Designing an antibody against the ATP synthase epsilon chain

The target is the ATP synthase epsilon chain from Leptotrichiaceae: MAKSFNIEAITPSGVTFSTTAEFLKLRTVNGDIGIMADHMPLVTELSYGEMIVKQEKGEEVRYYIDGGFMEVNKERVLILGDEIIESSQIDIERAQREKEVEESKLSKLKEEEDIARANKKIQENLMKIKIGSR

The starting antibody Fv, numbered sequentially along VH and along VL, is: VH: EVQLVESGGGLVQPGRSLRLSCTTSGFTFSKYVMSWFRQAPGKGLEWVGFINLKKFGSTAEYAAFVKGRFTISRDDSRSIAYLQMTSLKPEDTAVYYCSRSTQGFYLADYWGQGTLVTVSS VL: DILMTQTPLSLSVTPGQPASISCKSSQSFLEEVEGFALYWYLQKPGQSPQLLIYEVSKRFSGVPERFSGSGSGTDFTLKIRRVEAEDVGVYYCMQNTLFPPTFGQGTKVEIK

Folding the sequences together gives this model.
């Protein structure tokens, strides 16, 4: 039985979940990271991607997270994001439509910042589709 | 060129205090965790502690055998890390190394040459 | 604390021959997770430690290809394909994923 730790995930809308987990995997701006009990203290910026929470008793729950911050300390792991969506709650059809809207904008955009922003939105929606289709 | 130079070591009596400095150059100091390690003469390496980035509040963590006695601090304007040692014991006798460590994964990639601290009556 | 156990503690090698150093941790870690921090350091005589391998198997900048790291679970290995005179010193494995960071006891490598 692996040692467990507390996770709290929060968005502007409130607490998305609070649970006890054996393992947490998510993407930071520096690459994917896994958290176990007694992990070194850490504050890091998160990238958009898949977050996997293995709860006590072996249940894995998957989320899309749009980035944010994570703090690991002796008391718990805190995750702050603007959007944290359980895989089963992802609206795949909406993500597909939003991807297509951003794709259609690309040929009209001239500024590097605007093009980069559109490409990022395309990649975020592709990730939602991927996670939601599992 | 990344450089770290420790200074401030010497002979001190048990119970006394000593402050070590780690003067750095060749990299953006404020973007790195600063770590301290030690090595007793003829023995292996031990982790002493680290201090996080100033933008994360300069929080620090310590090995159990020095907690409460050692304090790590940093001066980002001068690119210097410090190890303040108090209540020194003979078992604190070691070469002390500073190292820079990457944010997030704590990769200690470059180390200084070390400074010897001898605690003896 | 995670205990890191190195074997052998001392190794005498003929130049040009391979060397292998084992490091065992007291607790396993998940292999598919980036940031698992099993490191190898070399401390040459009279010098400070220098990083050789990070994240189990990645060579640090400037480290010769004759050095390779491998392992999973609790068992990790550093291999030197053809030992050279400049490779003498004490090799340490280290983990810093779980608090507190801990080192192996060191393996002294000498030339016969």
């Amino acid at each position: 039985m692996a040692k467990s730790f507390n996770i709290e995930a929060i968005t502007p809308s409130g607490v998305t979940f609070s649970t006890t987990a054996e393992f947490l995997k998510l993407r930071t701006v520096n690459g994917d990271i896994g958290i176990m009990a007694d992990h070194m203290p850490l504050v890091t910026e998160l990238s958009y991607g898949e977050m996997i929470v293995k709860q006590e008793k072996g249940e894995e729950v998957r989320y899309y997270i749009d980035g944010g911050f994570m703090e690991v300390n002796k008391e718990r792991v805190l995750i702050l994001g603007d959007e944290i969506i359980e895989s089963s709650q992802i609206d795949i059809e909406r993500a597909q439509r939003e991807k297509e809207v951003e794709e259609s904008k690309l040929s009209k955009l001239k500024e590097e910042e605007d093009i980069a922003r559109a490409n990022k939105k395309i990649q975020e929606n592709l990730m939602k589709i991927k996670i939601g289709s599992r | 060129e990344v450089q770290l130079v420790e200074s401030g070591g010497g002979l001190v009596q048990p119970g006394r205090s000593l402050r070590l400095s780690c003067t750095t150059s060749g990299f953006t100091f404020s973007k790195y965790v600063m770590s301290w390690f030690r090595q007793a003469p003829g023995k292996g390496l031990e982790w002493v502690g680290f201090i996080n980035l100033k933008k994360f509040g300069s929080t620090a963590e310590y090995a159990a055998f020095v907690k409460g006695r050692f304090t790590i601090s940093r001066d980002d304007s001068r690119s210097i890390a410090y190890l303040q040692m108090t209540s020194l014991k003979p078992e604190d006798t070691a070469v002390y190394y500073c190292s820079r460590s990457t944010q997030g994964f704590y990769l200690a990639d470059y180390w200084g040459q070390g400074t010897l601290v001898t605690v003896s009556s | 604390d995670i205990l890191m156990t190195q074997t052998p503690l001392s190794l005498s090698v003929t130049p040009g021959q391979p060397a292998s150093i084992s490091c065992k941790s007291s607790q396993s870690f998940l292999e598919e997770v980036e940031g698992f921090a099993l490191y190898w350091y070399l401390q040459k005589p009279g010098q400070s430690p220098q990083l050789l391998i990070y994240e189990v198997s990645k060579r640090f900048s400037g480290v010769p290809e004759r050095f390779s790291g491998s392992g999973s679970g609790t068992d990790f290995t550093l291999k030197i394909r053809r030992v050279e005179a400049e490779d003498v010193g004490v090799y340490y494995c280290m983990q810093n994923t779980l608090f507190p960071p801990t080192f192996g006891q060191g393996t002294k490598v000498e030339i016969k």

Every structure and binding effect described here is a computational prediction, not a measurement.

1. Carrying VL Asn96 to Tyr, the modelled complex appears less stable than the starting one. Asn96, in CDR-L3, only grazes target Met40, while the tyrosine packs against it. The added contact does not explain the decline, and the mutation is dropped.

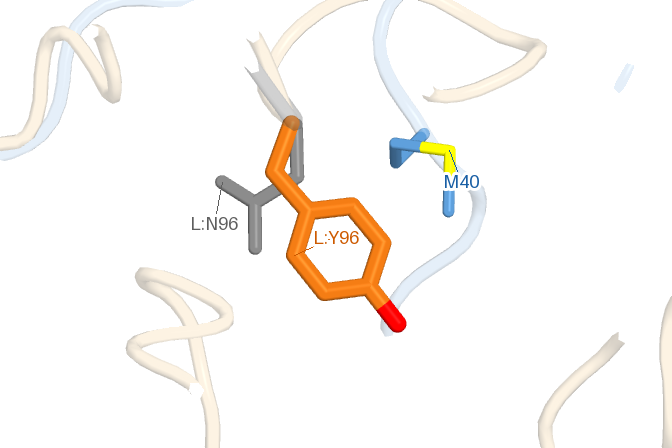
VL Asn96 to Tyr beside target Met40, with the old side chain gray, the new one orange and the target blue. The close-ups each come from a single predicted structure, whose polar contacts are dashed; only those that persist from model to model count as bonds in the text.

2. Once VH Gln103 to Leu and VL Leu98 to Gln are made, the binder is predicted to bind far more loosely. Gln103, in CDR-H3, hydrogen-bonds to the backbone of target Val43, and Leu98 rests on target Met36. The pair removes a polar group and a hydrophobic contact, and no reliable pose emerges. Either could be responsible.

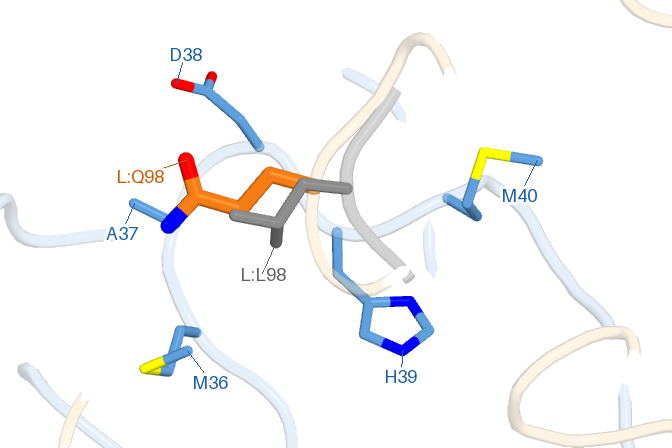
VL Leu98 to Gln, with target residues Met36 through Met40.

3. With VH Phe56 to Gln in place, the binder is expected to underperform the starting design. The CDR-H2 ring lies against target Val43, which glutamine hardly reaches. A polar amide is probably a poor partner for valine.

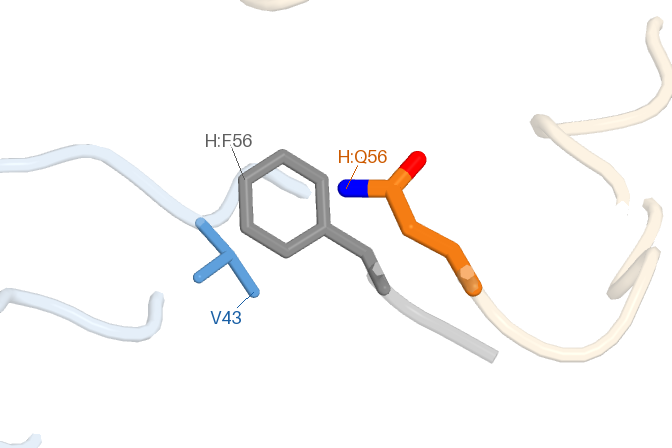
VH Phe56 to Gln near target Val43.

4. The VL Thr97 to Leu variant shows better predicted binding. Both residues form a backbone hydrogen bond with target Met40, but leucine also packs against target Met36 and His39, plausibly burying more nonpolar surface. Elsewhere, VH Lys55 gains a salt bridge to target Glu45, and VH Phe56 and Gln103 engage target Thr44. This becomes the best design so far.

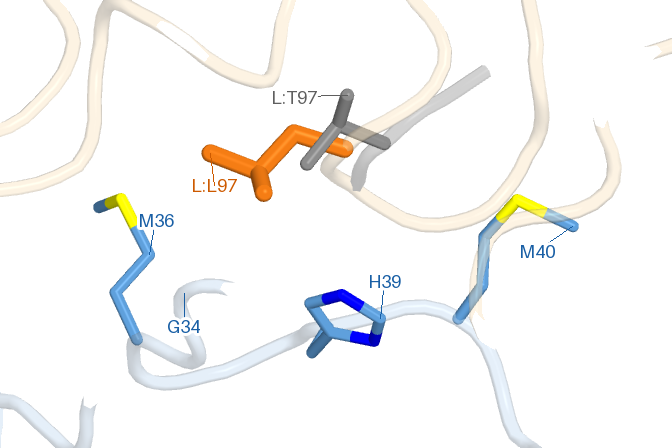
VL Thr97 to Leu, with target Gly34, Met36, His39 and Met40.

5. If you make VH Phe56 to Leu and VL Glu32 to Phe, predicted binding goes down. Phe56 now covers target Val43, Thr44 and Phe69, but leucine keeps only Val43. In CDR-L1, Glu32 packs on target Phe23 and hydrogen-bonds through its backbone to target Lys25, while phenylalanine only brushes them. The pose shifts and the Lys55 salt bridge disappears, so both sites may contribute.

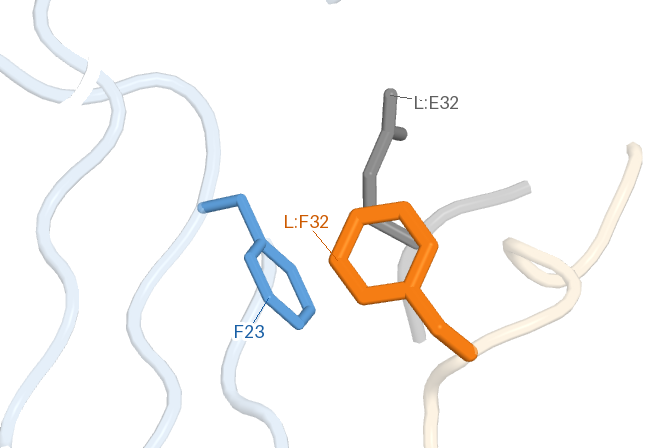
VL Glu32 to Phe near target Phe23.

6. Carrying VH Asn52 to Tyr, the modelled complex appears less stable than the best design so far. Asn52, in CDR-H2, scarcely meets target Val43. Tyrosine packs against target Leu42 and Val43 and hydrogen-bonds to the Pro41 and Val43 backbone, while VH Gln103 changes backbone partners. These contacts leave the decline unexplained, though the ring may be too bulky.

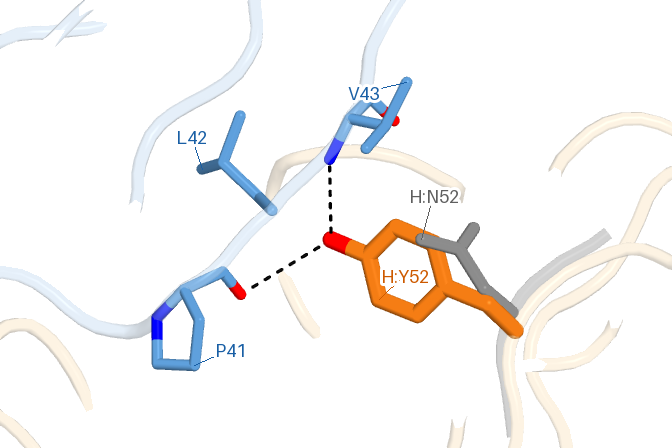
VH Asn52 to Tyr, with target Pro41, Leu42 and Val43.

7. Once VL Leu30 to Asp and VL Pro101 to Thr are introduced, the binder is predicted to bind much more loosely. Leu30, in CDR-L1, sits against target Ala2 and Met36, whereas aspartate finds no lasting partner. In CDR-L3, threonine largely gives up the proline's packing on target Met40. Two hydrophobic contacts fade together, so their costs cannot be separated.

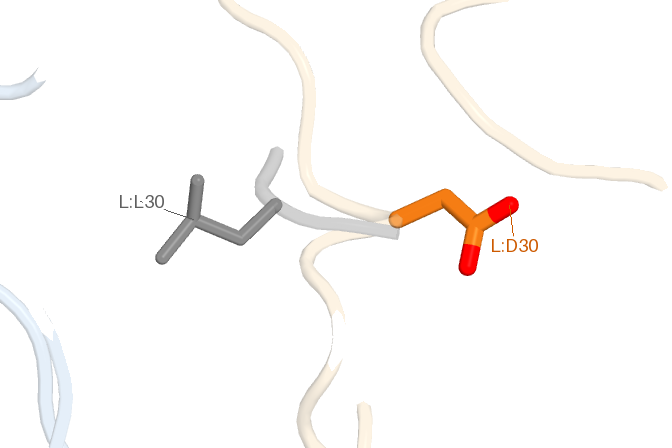
VL Leu30 to Asp, with the old binder laid onto the new pose and no target residue close enough to draw.

8. With VL Leu97 to Arg and VL Leu98 to Phe in place, the binder is expected to fall far short of the best design so far. The leucines cover target Met36, Asp38 and His39, and the variant has no dependable pose. A charge beside Met36 may be costly, but this pair does not isolate it.

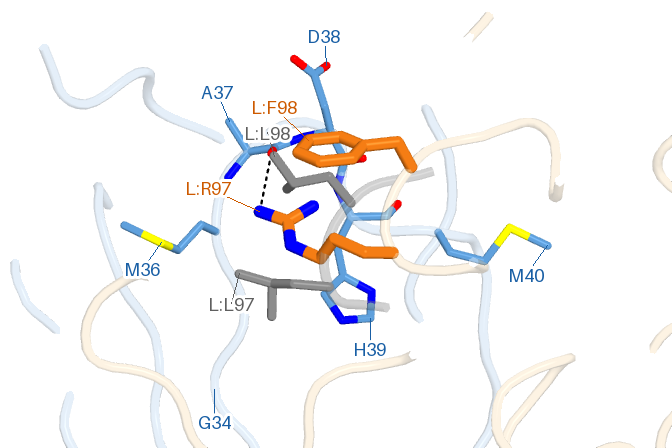
VL Leu97 to Arg and Leu98 to Phe, with target Gly34 and Met36 through Met40.

9. The variant with VH Gly104 to Phe and VL Leu30 to Lys shows essentially unchanged predicted binding. The CDR-H3 ring packs against target Asn30 and Thr44, where glycine made only glancing contacts. Lysine lies along target Phe23 and Met36, perhaps using its hydrocarbon stem much as leucine does. The Lys55 salt bridge is lost, so gains and losses may cancel. Neither mutation is kept.

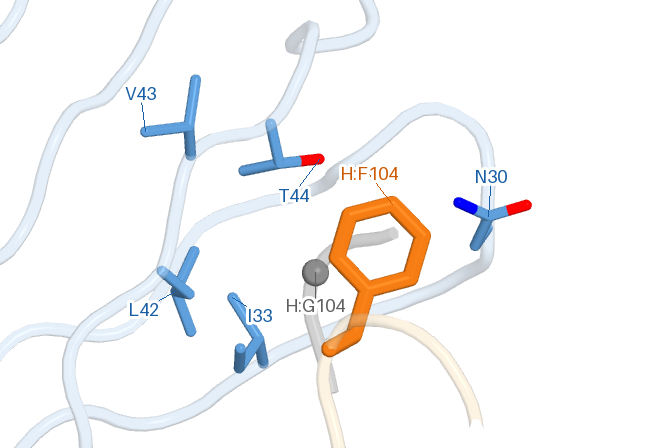
VH Gly104 to Phe, with target Asn30, Ile33, Leu42, Val43 and Thr44.

10. If you make VL Leu30 to Trp, predicted binding drops sharply. Tryptophan keeps target Ala2 and Met36 and adds Glu22, Phe23 and Lys54. However, VL Glu32 loses its bond to target Lys25 and approaches the like-charged target Glu60, while VL Leu98 leaves target Asp38. The large ring seems to disturb its neighbours.

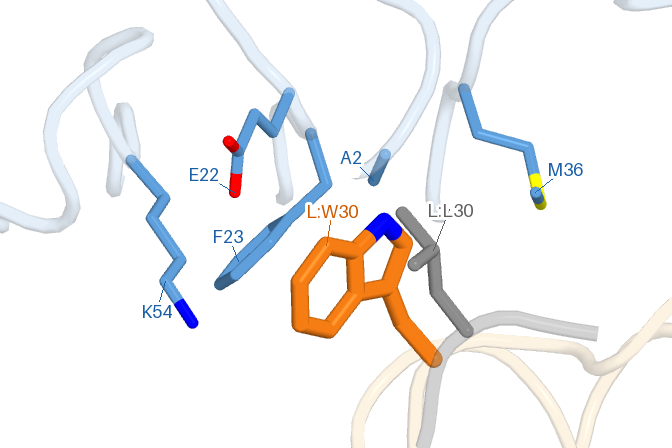
VL Leu30 to Trp, with target Ala2, Glu22, Phe23, Met36 and Lys54.

11. Carrying VH Gln103 to Asn and VH Phe105 to Gln, the modelled complex appears more stable than the best design so far. The shorter Asn103 keeps hydrogen bonds to target Asn30 and Thr44, trading those to Glu45 for one to the Val43 backbone. Gln105 retains the ring's packing on target Asn30 and Ile33 and adds hydrogen bonds to Thr28 and the backbone of Gly31 and Asp32. Amides appear to suit this polar stretch, although neither mutation is tested alone. Both are carried forward.

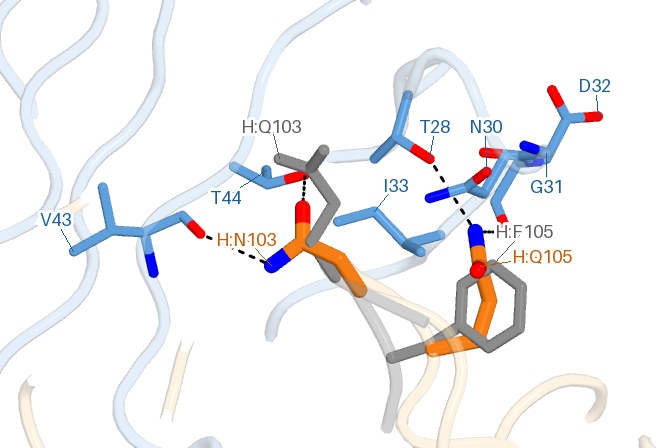
VH Gln103 to Asn and Phe105 to Gln, with target Thr28, Asn30 through Ile33, Val43 and Thr44.

12. Once VL Phe29 becomes Met, the binder is predicted to bind far more loosely. Both side chains only skim target Met36, yet the Lys55 salt bridge goes and VH Phe56 loses target Thr44 and Phe69. Direct contacts cannot account for this, but the ring may support CDR-L1 and thereby the wider pose.

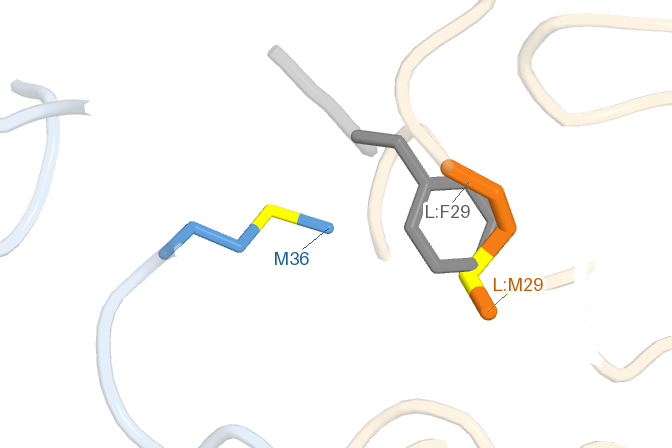
VL Phe29 to Met near target Met36.

13. With VH Asn52 to Ile in place, the binder is expected to outperform the best design so far. Isoleucine, like asparagine, makes little contact with target Val43, and VH Asn103 actually lets go of target Thr44. The contacts do not explain the gain. A compact hydrophobic residue may fit CDR-H2 better than asparagine or tyrosine, and Ile52 is kept.

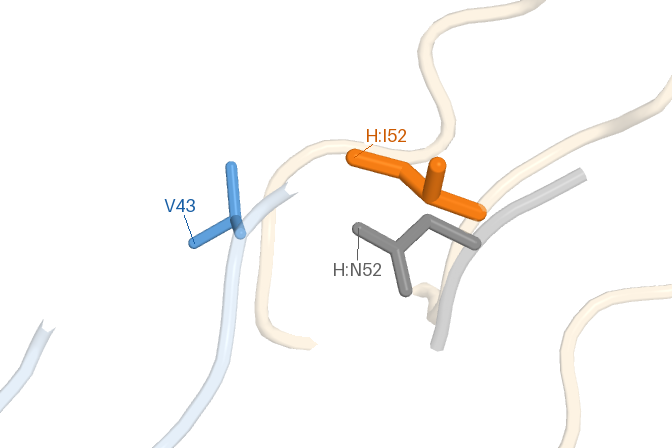
VH Asn52 to Ile near target Val43.

14. The variant with VL Leu98 to Phe and VL Phe99 to Trp shows much poorer predicted binding. Phe98 keeps target Met36 but loses Asp38. Trp99 preserves the backbone bond to target Asp38 and the packing on Met40 and Pro41, and also reaches target Lys74. VH Gln105 loses its bond to target Thr28, so the extra bulk may unsettle the fit.

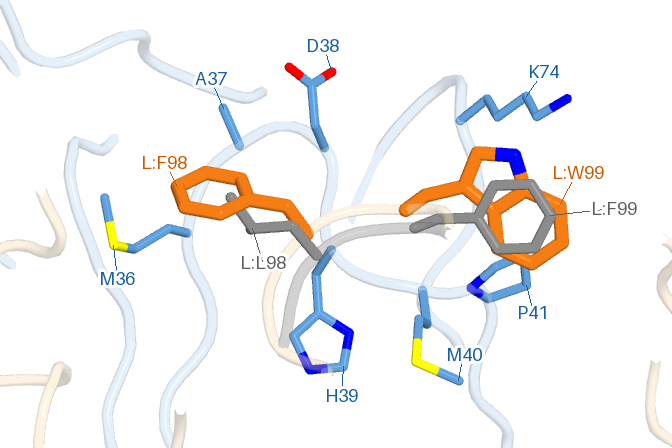
VL Leu98 to Phe and Phe99 to Trp, with target Met36 through Pro41 and Lys74.

15. If you make VL Leu98 to Phe alone, predicted binding stays about the same. The ring covers target Met36 and Asp38 just as leucine does, and Leu98 stays. This implicates Trp99, alone or combined with Phe98, in the previous variant. Less directly, it points to Arg97 in variant 8.

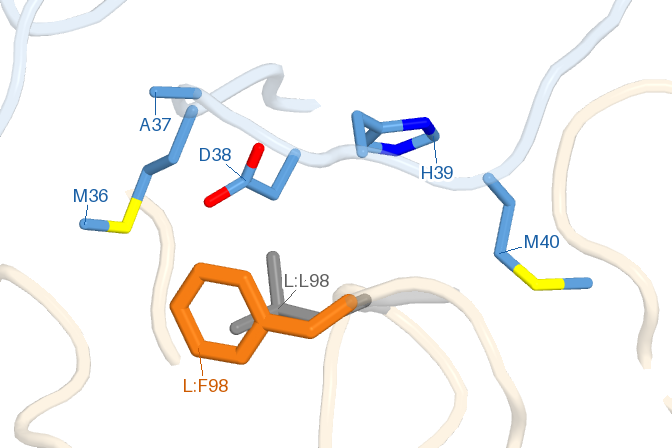
VL Leu98 to Phe, with target residues Met36 through Met40.

16. Carrying VH Phe56 to Ile, the modelled complex appears less stable than the best design so far. Isoleucine holds target Val43 but misses Thr44 and Phe69, as leucine did. Hydrophobicity alone seems insufficient without the ring's reach.

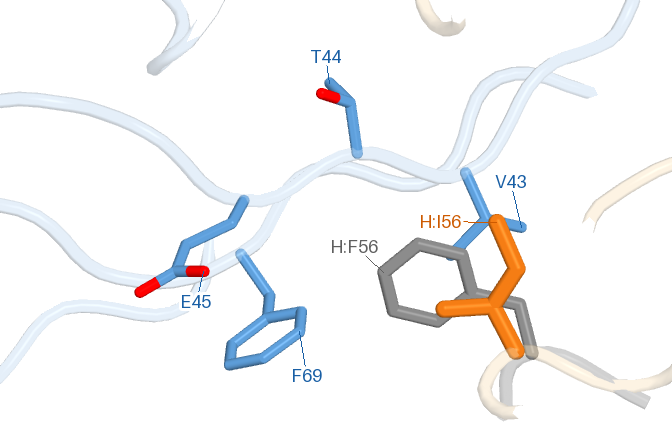
VH Phe56 to Ile, with target Val43, Thr44, Glu45 and Phe69.

17. Once VH Tyr106 becomes Arg, the binder is predicted to bind much more loosely. The CDR-H3 tyrosine packs against target Met40, Pro41 and Leu42 and hydrogen-bonds to the Pro41 backbone. Arginine trades all this for target Ile33, and VH Gln105 loses bonds to target Thr28 and Gly31. A flexible, charged side chain probably cannot replace the ring on this nonpolar patch.

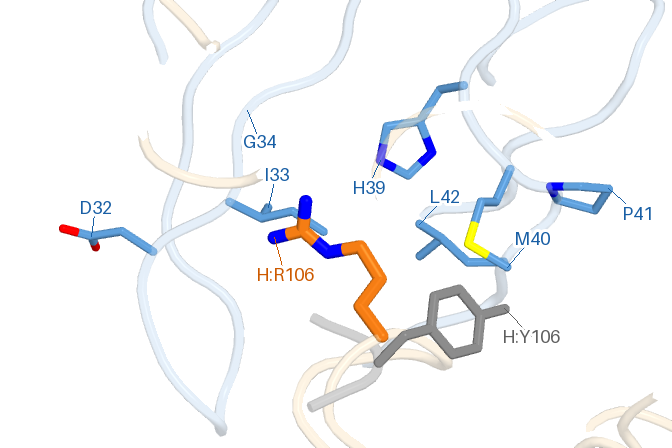
VH Tyr106 to Arg, with target Asp32 through Gly34 and His39 through Leu42.

The best design overall is variant 13, which combines VL Thr97 to Leu with VH Asn52 to Ile, Gln103 to Asn and Phe105 to Gln. It has a confidently modelled interface and is predicted to bind far better than the start: VH: EVQLVESGGGLVQPGRSLRLSCTTSGFTFSKYVMSWFRQAPGKGLEWVGFIILKKFGSTAEYAAFVKGRFTISRDDSRSIAYLQMTSLKPEDTAVYYCSRSTNGQYLADYWGQGTLVTVSS VL: DILMTQTPLSLSVTPGQPASISCKSSQSFLEEVEGFALYWYLQKPGQSPQLLIYEVSKRFSGVPERFSGSGSGTDFTLKIRRVEAEDVGVYYCMQNLLFPPTFGQGTKVEIK

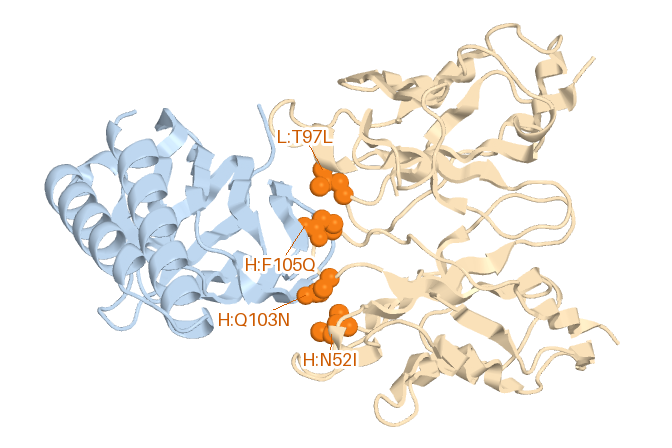
The final complex, with the target pale blue, the binder pale orange and the mutated side chains as orange spheres.

The predictions favor hydrophobic cover for the target loop from Met36 to Pro41. VL Leu97, Phe99 and Pro101 and VH Phe50 and Tyr106 supply it, along with leucine or phenylalanine at VL 98, while VL 97 and 99 add backbone hydrogen bonds. Along the neighbouring strands, the models favor a ring at VH 56 over target Val43, Thr44 and Phe69, and amides at VH 103 and 105 for the polar stretch from target Thr28 to Asp32 and the Val43 backbone. VH Lys55 pairs with target Glu45, and VL Leu30 packs on target Phe23 and Met36. VH Ile52 and VL Phe29 are favored despite little direct contact.

The predictions argue against replacing VH Phe56 or Tyr106 with the non-aromatic residues tried, and against large rings at VH 52, VL 30 and VL 96, even though these add contacts. Trp at VL 99, Arg at VL 97 and Asp at VL 30 are also suspect, though each appears only in a pair.